Mutating a nanobody against a cyanobacterial peptide transporter protein

The target was a peptide ABC transporter substrate-binding protein from Cyanophyceae, or possibly one domain of it. The site lay mainly on its strands and neighbouring loops.

The target sequence was: MSQPDPSSIHLRHSAFLPAAKNPQPTEPAAESRELVQLMVIGSAQGIESTIQNLHLRGFAHINEWSLIMPHSSGKLMRVLTRWVQQQP

The binder, a nanobody of 114 residues, started as: QVQLQESGGGLVQAGGSLRLSCAASGSLSDSIPAGWYRQAPGKQREFVAISHIIIISYAGSVKGRFTISRDNAKNTVYLQMNSLEPEDTAVYYCNVYKGRQQYWGQGTQVTVSA

Predicted starting complex, target first:
């Protein structure tokens, strides 16, 4: 079952997709970059649905997220890590 | 492949402290999530703590008493356990998420006497 490209635009242009070639979180370009982590917290199904939706919108590829892990709320989480340009 | 070895378990009186260590055979970096779980006799394995870069989470039953930390230069993950209670008696396991897989240690016994 194939799905059409939902749009000709990949919102993953933040896209330059530095996550696929992203420096390790310890990358030393410190003064101009900051590490940001995004958590999706919920049931396994809810997390997967959300990550698939974000993928379809071009935000991040599915495999850029961590494996599923426990969260202190008693729910599950998956985590996306990014180095972002630090601009005021 | 990552091999994990826990140590530091033992017998301690309630109110006491222990520090568990988990030595990894491979290189650990902050990007590799690492954590601790425990299993008491007759119970399911339960989450204790996990560390992933700036994200640190604890089970509600240990929050404020236990602290996860790591020394990546030594490829070691720690669990500082303070104010121990008999309910903390369990086999404690560390794990890491590396290469899209989970790796587990053999476990270390912690016994807290009243």
């Amino acid at each position: 079952m194939s799905q059409p490209d939902p749009s000709s635009i990949h919102l993953r242009h933040s896209a330059f997709l530095p996550a696929a070639k992203n420096p390790q979180p310890t990358e030393p370009a410190a003064e101009s970059r900051e590490l940001v982590q995004l958590m999706v917290i919920g049931s396994a199904q809810g997390i997967e649905s959300t990550i698939q939706n974000l993928h379809l919108r071009g935000f991040a590829h599915i495999n850029e997220w961590s494996l599923i892990m426990p969260h202190s709320s008693g729910k599950l989480m998956r985590v996306l890590t990014r180095w972002v340009q630090q601009q005021p | 492949q990552v091999q994990l070895q826990e140590s530091g378990g033992g017998l301690v009186q309630a109110g006491g402290s222990l520090r568990l260590s988990c030595a990894a055979s491979g290189s650990l970096s902050d990007s590799i999530p690492a954590g601790w779980y425990r299993q008491a006799p007759g119970k399911q394995r339960e989450f204790v703590a996990i560390s992933h870069i700036i994200i640190i989470s604890y089970a509600g039953s240990v929050k404020g008493r236990f602290t996860i930390s790591r020394d990546n230069a030594k490829n070691t993950v720690y669990l500082q356990m303070n104010s121990l209670e008999p309910e903390d008696t369990a086999v404690y396991y560390c794990n890491v998420y590396k290469g899209r897989q989970q790796y587990w240690g053999q476990g270390t016994q912690v016994t807290v006497s009243a």

Residues are numbered sequentially along each chain, without an antibody scheme. At the site, the target's strands carried Leu35, Gln37, Met39, Met69, Pro70, His71, Met77, Arg78, Val79 and Thr81. Its loops supplied Trp65 through Ile68 and Ser72, and a helix supplied Asn63. Every structure and every change in binding here was computed, and none was measured. Each mutant was made from, and compared with, the best design so far, which I call the parent.

The first mutation was Ser57Gln, in the binder's CDR2, where serine rested against target Ser72. Introduce it, and what you got was an improvement in predicted binding. Glutamine hydrogen-bonded to target His71 and Ser72, including the Ser72 backbone, and lay against both and Met77. Its longer polar side chain probably reached partners that serine could not. This mutant became the parent.

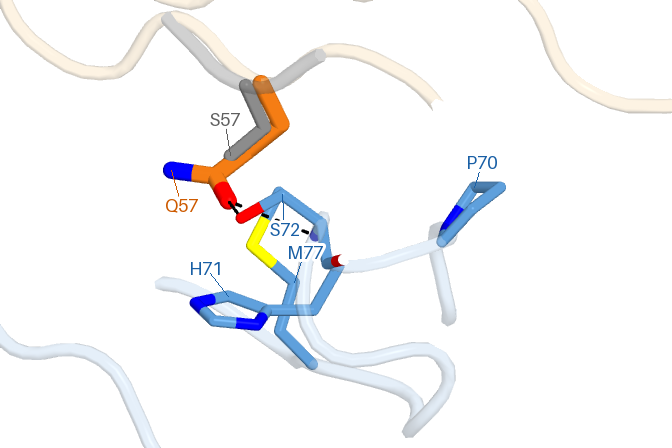
Ser57Gln is shown with the old side chain gray, the new one orange, and target Pro70, His71, Ser72 and Met77 blue. In every panel, a dashed line is a polar contact in that particular model; the text counts only contacts that most of the models share.

Next came Ile54Arg/Tyr58Phe/Tyr97Gly. In CDR2, Ile54 had touched target Gln37 and made a backbone hydrogen bond to it, while Tyr58 grazed Ser72. In CDR3, Tyr97 had covered target Leu67 and Met69. If you made these mutations, predicted binding went down sharply, and the binder could not be placed with confidence. Stripping an aromatic ring from a hydrophobic patch was a plausible cause, though no mutation was isolated.

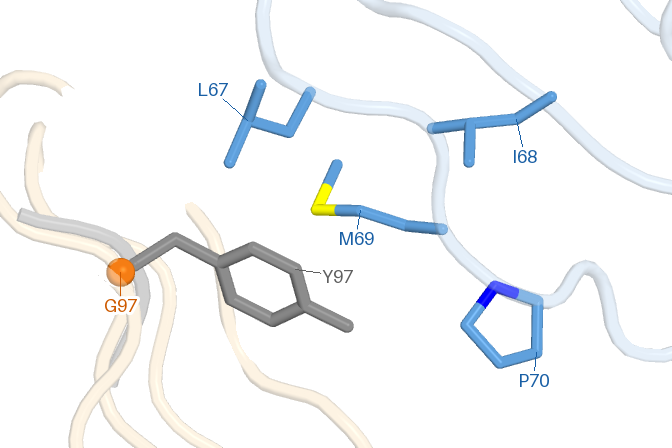
Tyr97Gly is laid onto the parent's pose beside target Leu67, Ile68, Met69 and Pro70.

Arg100Met changed a CDR3 arginine that hydrogen-bonded to the backbone of target Trp65, leaned on Leu67 and sat near the like charge of Arg78. Once methionine was in place, the binder was predicted to hold the target more loosely. The Leu67 contact stayed, but the hydrogen bond went, which apparently outweighed any relief from charge repulsion.

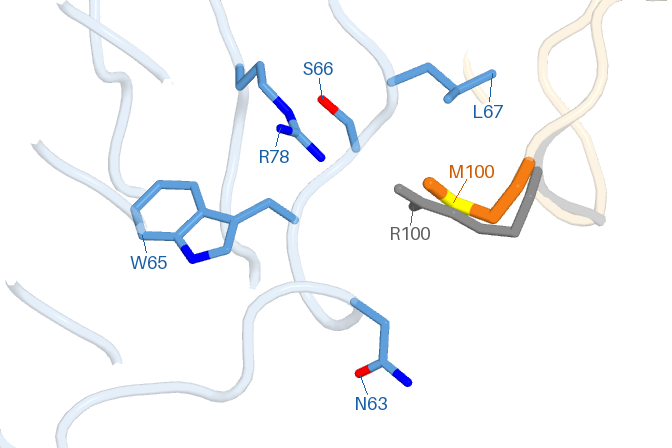
Arg100Met is shown with target Trp65, Leu67 and Arg78.

In Ile50Val/Ile55Tyr/Tyr97Leu, all the mutations fell on packing residues. The binder's Ile50, in CDR2, had touched target Met69, Ile55 had nestled among Gln37, Met39, Met77 and Val79, and Tyr97 had covered Leu67 and Met69. Modelled binding, given these mutations, dropped steeply, leaving no reliable pose. Tyrosine may have crowded position 55 while the smaller residues uncovered Met69, but I could not separate those effects.

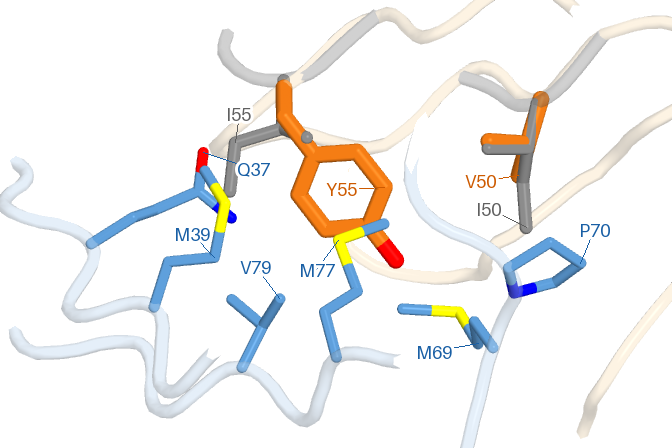
Ile55Tyr and Ile50Val are laid onto the parent's pose near target Gln37, Met39, Met69, Met77 and Val79.

Gln57Phe replaced the binder's glutamine that bonded to target His71 and Ser72 and touched Met77. The way I saw the prediction, this was a large loss for binding. No trustworthy pose emerged. A phenyl ring cannot supply the amide's hydrogen bonds, and it may also have been too bulky.

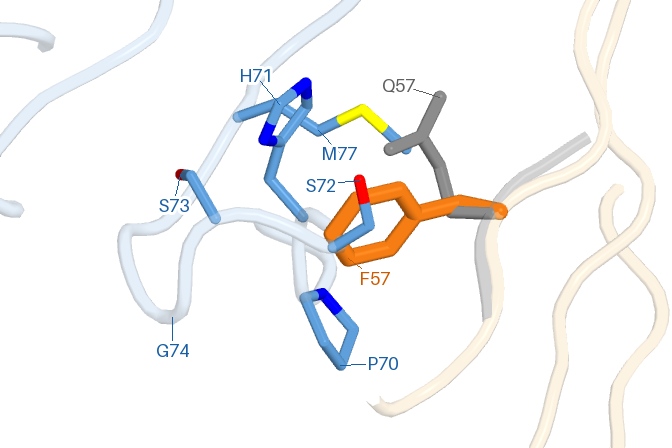
Gln57Phe is laid onto the parent's pose beside target His71, Ser72 and Met77.

Gln57Thr put a short polar residue in place of that same glutamine, beside target His71, Ser72 and Met77. What you got was a decline in predicted binding. Threonine still hydrogen-bonded to Ser72 and its backbone, and binder Ile50 gained contact with target Pro70. But position 57 lost His71 and Met77, suggesting that polarity without reach was not enough.

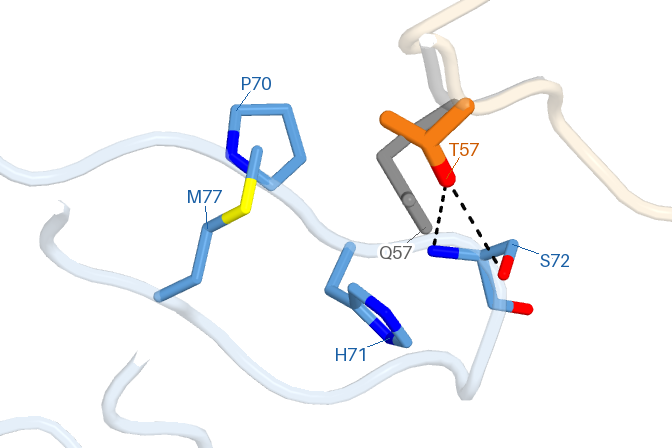
Gln57Thr is shown with target Pro70, His71, Ser72 and Met77.

Then came His52Tyr/Gln57Ile/Gln101Glu. In CDR2, His52 had made a backbone hydrogen bond to target Gln37 and touched Val79, and Gln57 had bonded to His71 and Ser72. In CDR3, Gln101 had only brushed target Leu67. If you made this mutant, computed binding went down. Tyr52 kept the histidine's contacts and added target Met69, while Glu101 stayed peripheral. Ile57 retained the packing without the hydrogen bonds, and binder Ile55 lost target Met77. I suspected position 57, since threonine and phenylalanine there had each hurt the prediction alone.

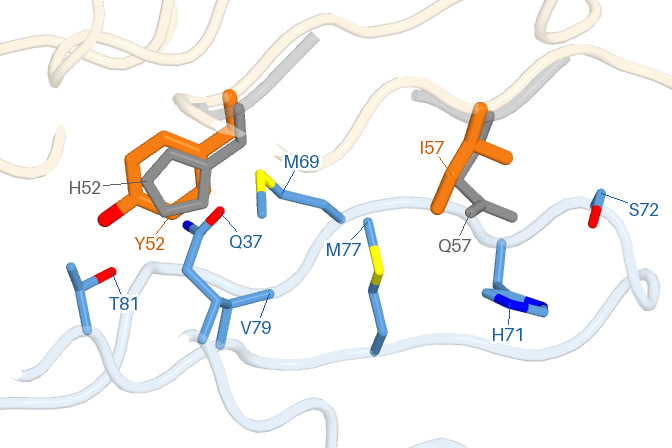
Gln57Ile and His52Tyr are shown with target Gln37, Met69, His71, Ser72, Met77 and Val79.

Pro33Lys/Tyr58Phe/Tyr97Leu reached into CDR1, where Pro33 lay against target Met69. The binder's Tyr58 had skimmed target Ser72, and Tyr97 had covered Leu67 and Met69. With these mutations in, the binder was expected to bind far more loosely, and its placement became uncertain. Disturbing the cover over Met69 from both CDR1 and CDR3 may have been responsible.

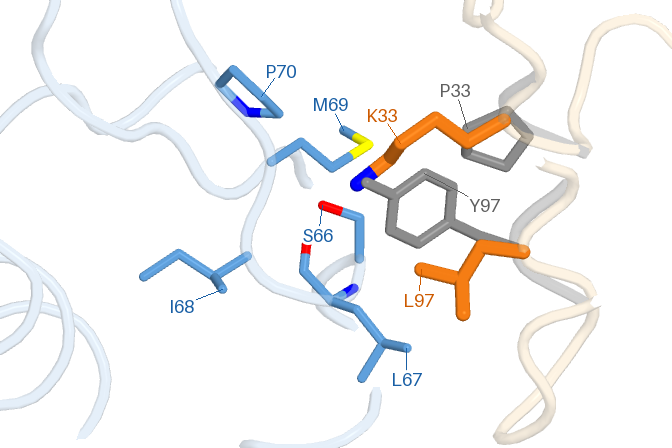
Tyr97Leu and Pro33Lys are laid onto the parent's pose near target Leu67, Met69 and Pro70.

Pro33Asp/Ile55Val/Arg100Pro altered the binder's proline on target Met69, its isoleucine among Gln37, Met39, Met77 and Val79, and its arginine bonded to Trp65. Predicted binding, given this combination, dropped a long way, with no dependable pose to inspect. A charge beside methionine, a smaller hydrophobic side chain and a proline unable to donate a hydrogen bond could each have contributed.

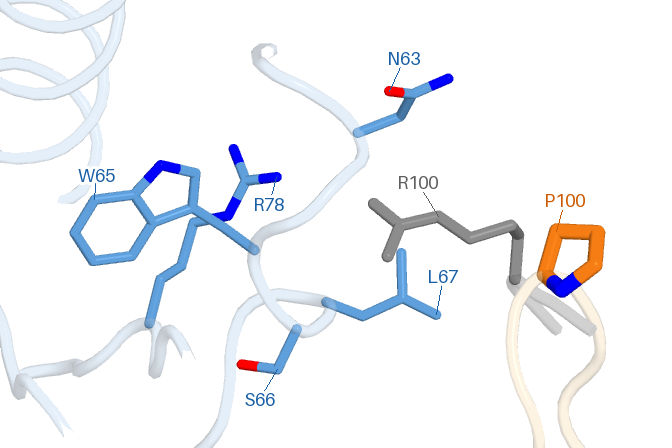
Arg100Pro is laid onto the parent's pose beside target Trp65, Leu67 and Arg78.

Gln57Leu exchanged the binder's amide, which bonded to target His71 and Ser72, for a hydrocarbon of similar size. As I read it, this was a heavy loss for predicted binding, and the complex could not be modelled confidently. Because size changed little, the missing hydrogen bonds seemed the likeliest reason.

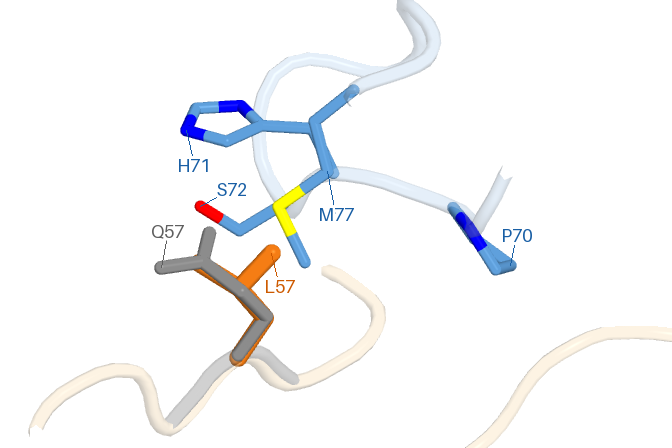
Gln57Leu is laid onto the parent's pose among target Pro70, His71, Ser72 and Met77.

Arg100Gln put a neutral polar residue where the binder's arginine met the target's Trp65 backbone and Leu67. Introducing it brought a decline in computed binding. Like methionine, glutamine kept only the Leu67 contact. It can donate hydrogen bonds, but it was probably too short to reach Trp65.

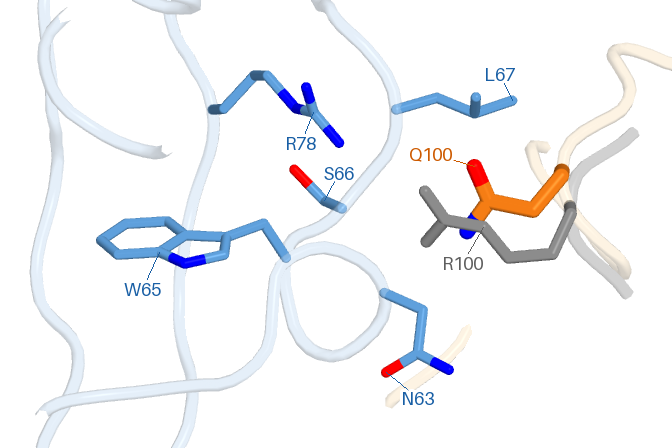
Arg100Gln is shown with target Trp65, Leu67 and Arg78.

His52Gln/Ile55Val/Gln57Arg lay wholly in CDR2. His52 and Ile55 had shared target Gln37 and Val79, Ile55 had also met Met39 and Met77, and Gln57 had bonded to His71 and Ser72. If you made these mutations together, modelled binding went far down. No convincing pose remained, so I could only infer that thinner packing, a poor fit at 57, or both were involved.

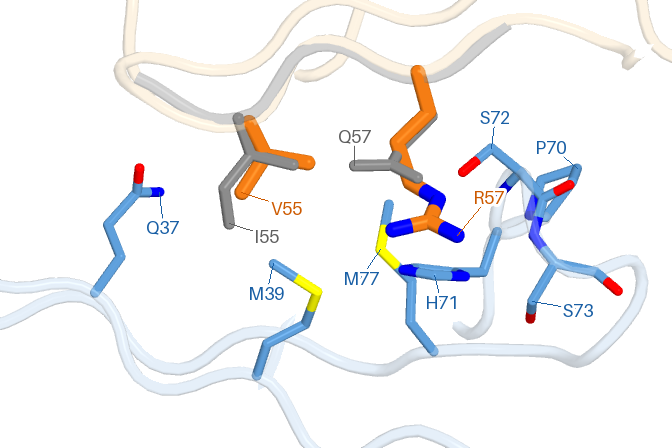
Gln57Arg and Ile55Val are laid onto the parent's pose near target Gln37, Met39, His71, Ser72 and Met77.

Pro33Leu changed only the CDR1 proline resting on target Met69. Once leucine was there, the binder was predicted to bind much more loosely. Leucine still touched Met69, and binder His52 gained a hydrogen bond to target Gln37. However, packing was lost between the binder's framework Tyr37 and target Pro70, between Gln57 and target Ser72, and between Tyr97 and target Met69. The compact, rigid proline may have helped the wider interface to seat.

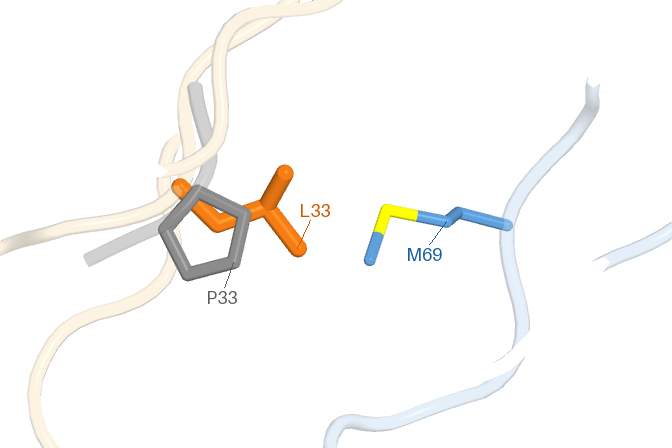
Pro33Leu is shown against target Met69.

Gln57Arg, now on its own, replaced the binder's link to target His71, Ser72 and Met77. Expected binding, given arginine, dropped sharply, and the pose was unreliable. Arginine has hydrogen bond donors to spare, so its extra length or its charge probably did not suit this spot.

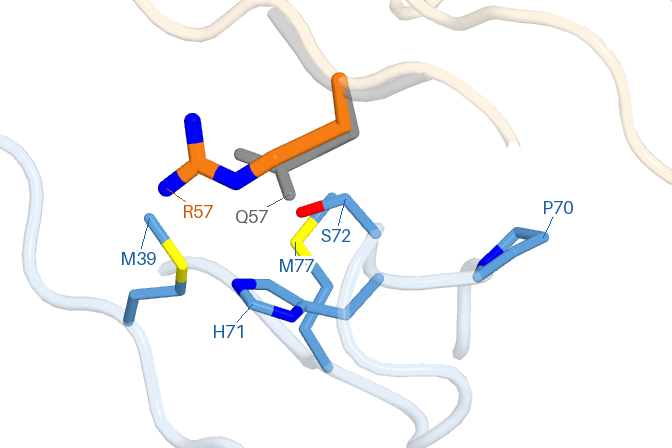
Gln57Arg is laid onto the parent's pose beside target Met39, His71, Ser72 and Met77.

His52Phe replaced the CDR2 histidine that touched target Val79 and made a backbone hydrogen bond to Gln37. The way I saw it, this was a gain for predicted binding. Phenylalanine kept those contacts and added target Met69, so a larger, nonpolar ring seemed to suit that hydrophobic surface. Tyrosine had made the same contacts earlier, with any benefit perhaps masked by the accompanying mutations. This mutant, carrying Ser57Gln as well, became the parent.

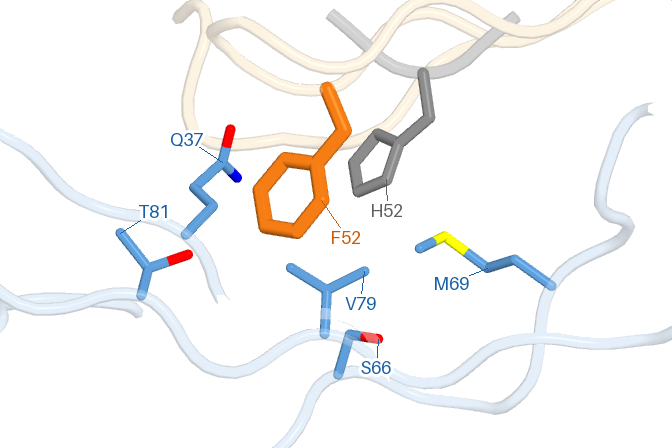
His52Phe is shown with target Gln37, Met69 and Val79.

Arg100Tyr put an aromatic ring where the binder's arginine bonded to the target's Trp65 backbone and touched Leu67. Introduce it, and you got a decline in modelled binding. Tyrosine kept Leu67 and hydrogen-bonded to the backbone of target Asn63 instead, which apparently did not make up for losing Trp65.

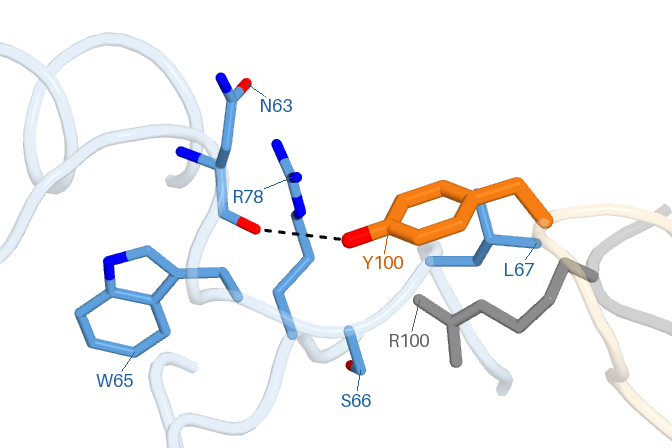
Arg100Tyr is shown with target Asn63, Trp65, Leu67 and Arg78.

Ile32Leu/Ile53Leu/Ile54Leu changed side-chain branching. Ile32, in CDR1, had no consistent contact with the target. In CDR2, Ile53 had touched target Leu35, Gln37 and Thr81, and Ile54 had met Gln37 through packing and a backbone hydrogen bond. If you made these mutations, predicted binding went up. Leu32 still made no lasting contact and Leu53 gave up Thr81, while Leu54 kept its hold on Gln37 and added Leu35. A better fit along that target strand was plausible, though no single mutation could take the credit. All three were kept.

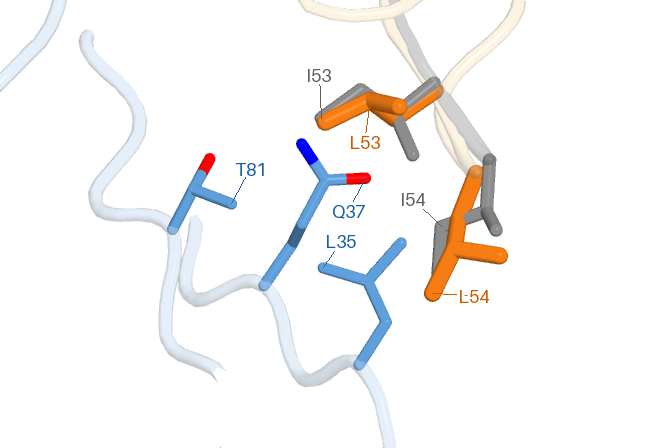
Ile53Leu and Ile54Leu are shown with target Leu35, Gln37 and Thr81.

The best design overall was therefore Ile32Leu/His52Phe/Ile53Leu/Ile54Leu/Ser57Gln. Its predicted binding was far better than that of the starting design, and its interface was modelled with confidence, including a backbone hydrogen bond between binder Tyr58 and target Ser72.

Its sequence was: QVQLQESGGGLVQAGGSLRLSCAASGSLSDSLPAGWYRQAPGKQREFVAISFLLIIQYAGSVKGRFTISRDNAKNTVYLQMNSLEPEDTAVYYCNVYKGRQQYWGQGTQVTVSA

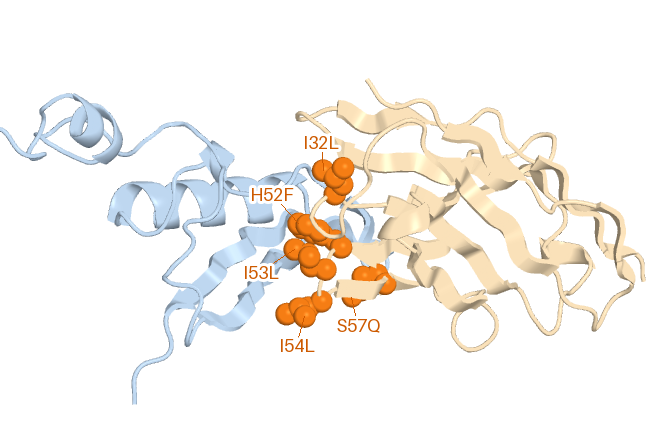
The whole final complex is shown with the target pale blue, the binder pale orange, and side chains that differ from the start as orange spheres.

So what did this target want from a binder? The predictions favored a largely hydrophobic CDR2, tied to target Gln37 by backbone hydrogen bonds at positions 52 and 54. They favored phenylalanine at 52, spanning target Met69 and Val79, and leucines at 53 and 54 beside Leu35, though those came only together with Leu32. Around target Met69, they favored keeping the binder's Pro33. Ile50, Ile55 and Tyr97 also looked worth keeping for their packing, but were only changed in combinations, and framework Tyr37 and Phe47, against target Pro70, were never varied.

The polar positions were particular. The predictions favored glutamine at binder position 57, able to bond to both target His71 and Ser72, and arginine at 100, able to reach the Trp65 backbone despite nearby Arg78. They argued against shorter, nonpolar or positively charged residues at 57, against trading away Arg100, and against combinations that disturbed the cover over target Met69.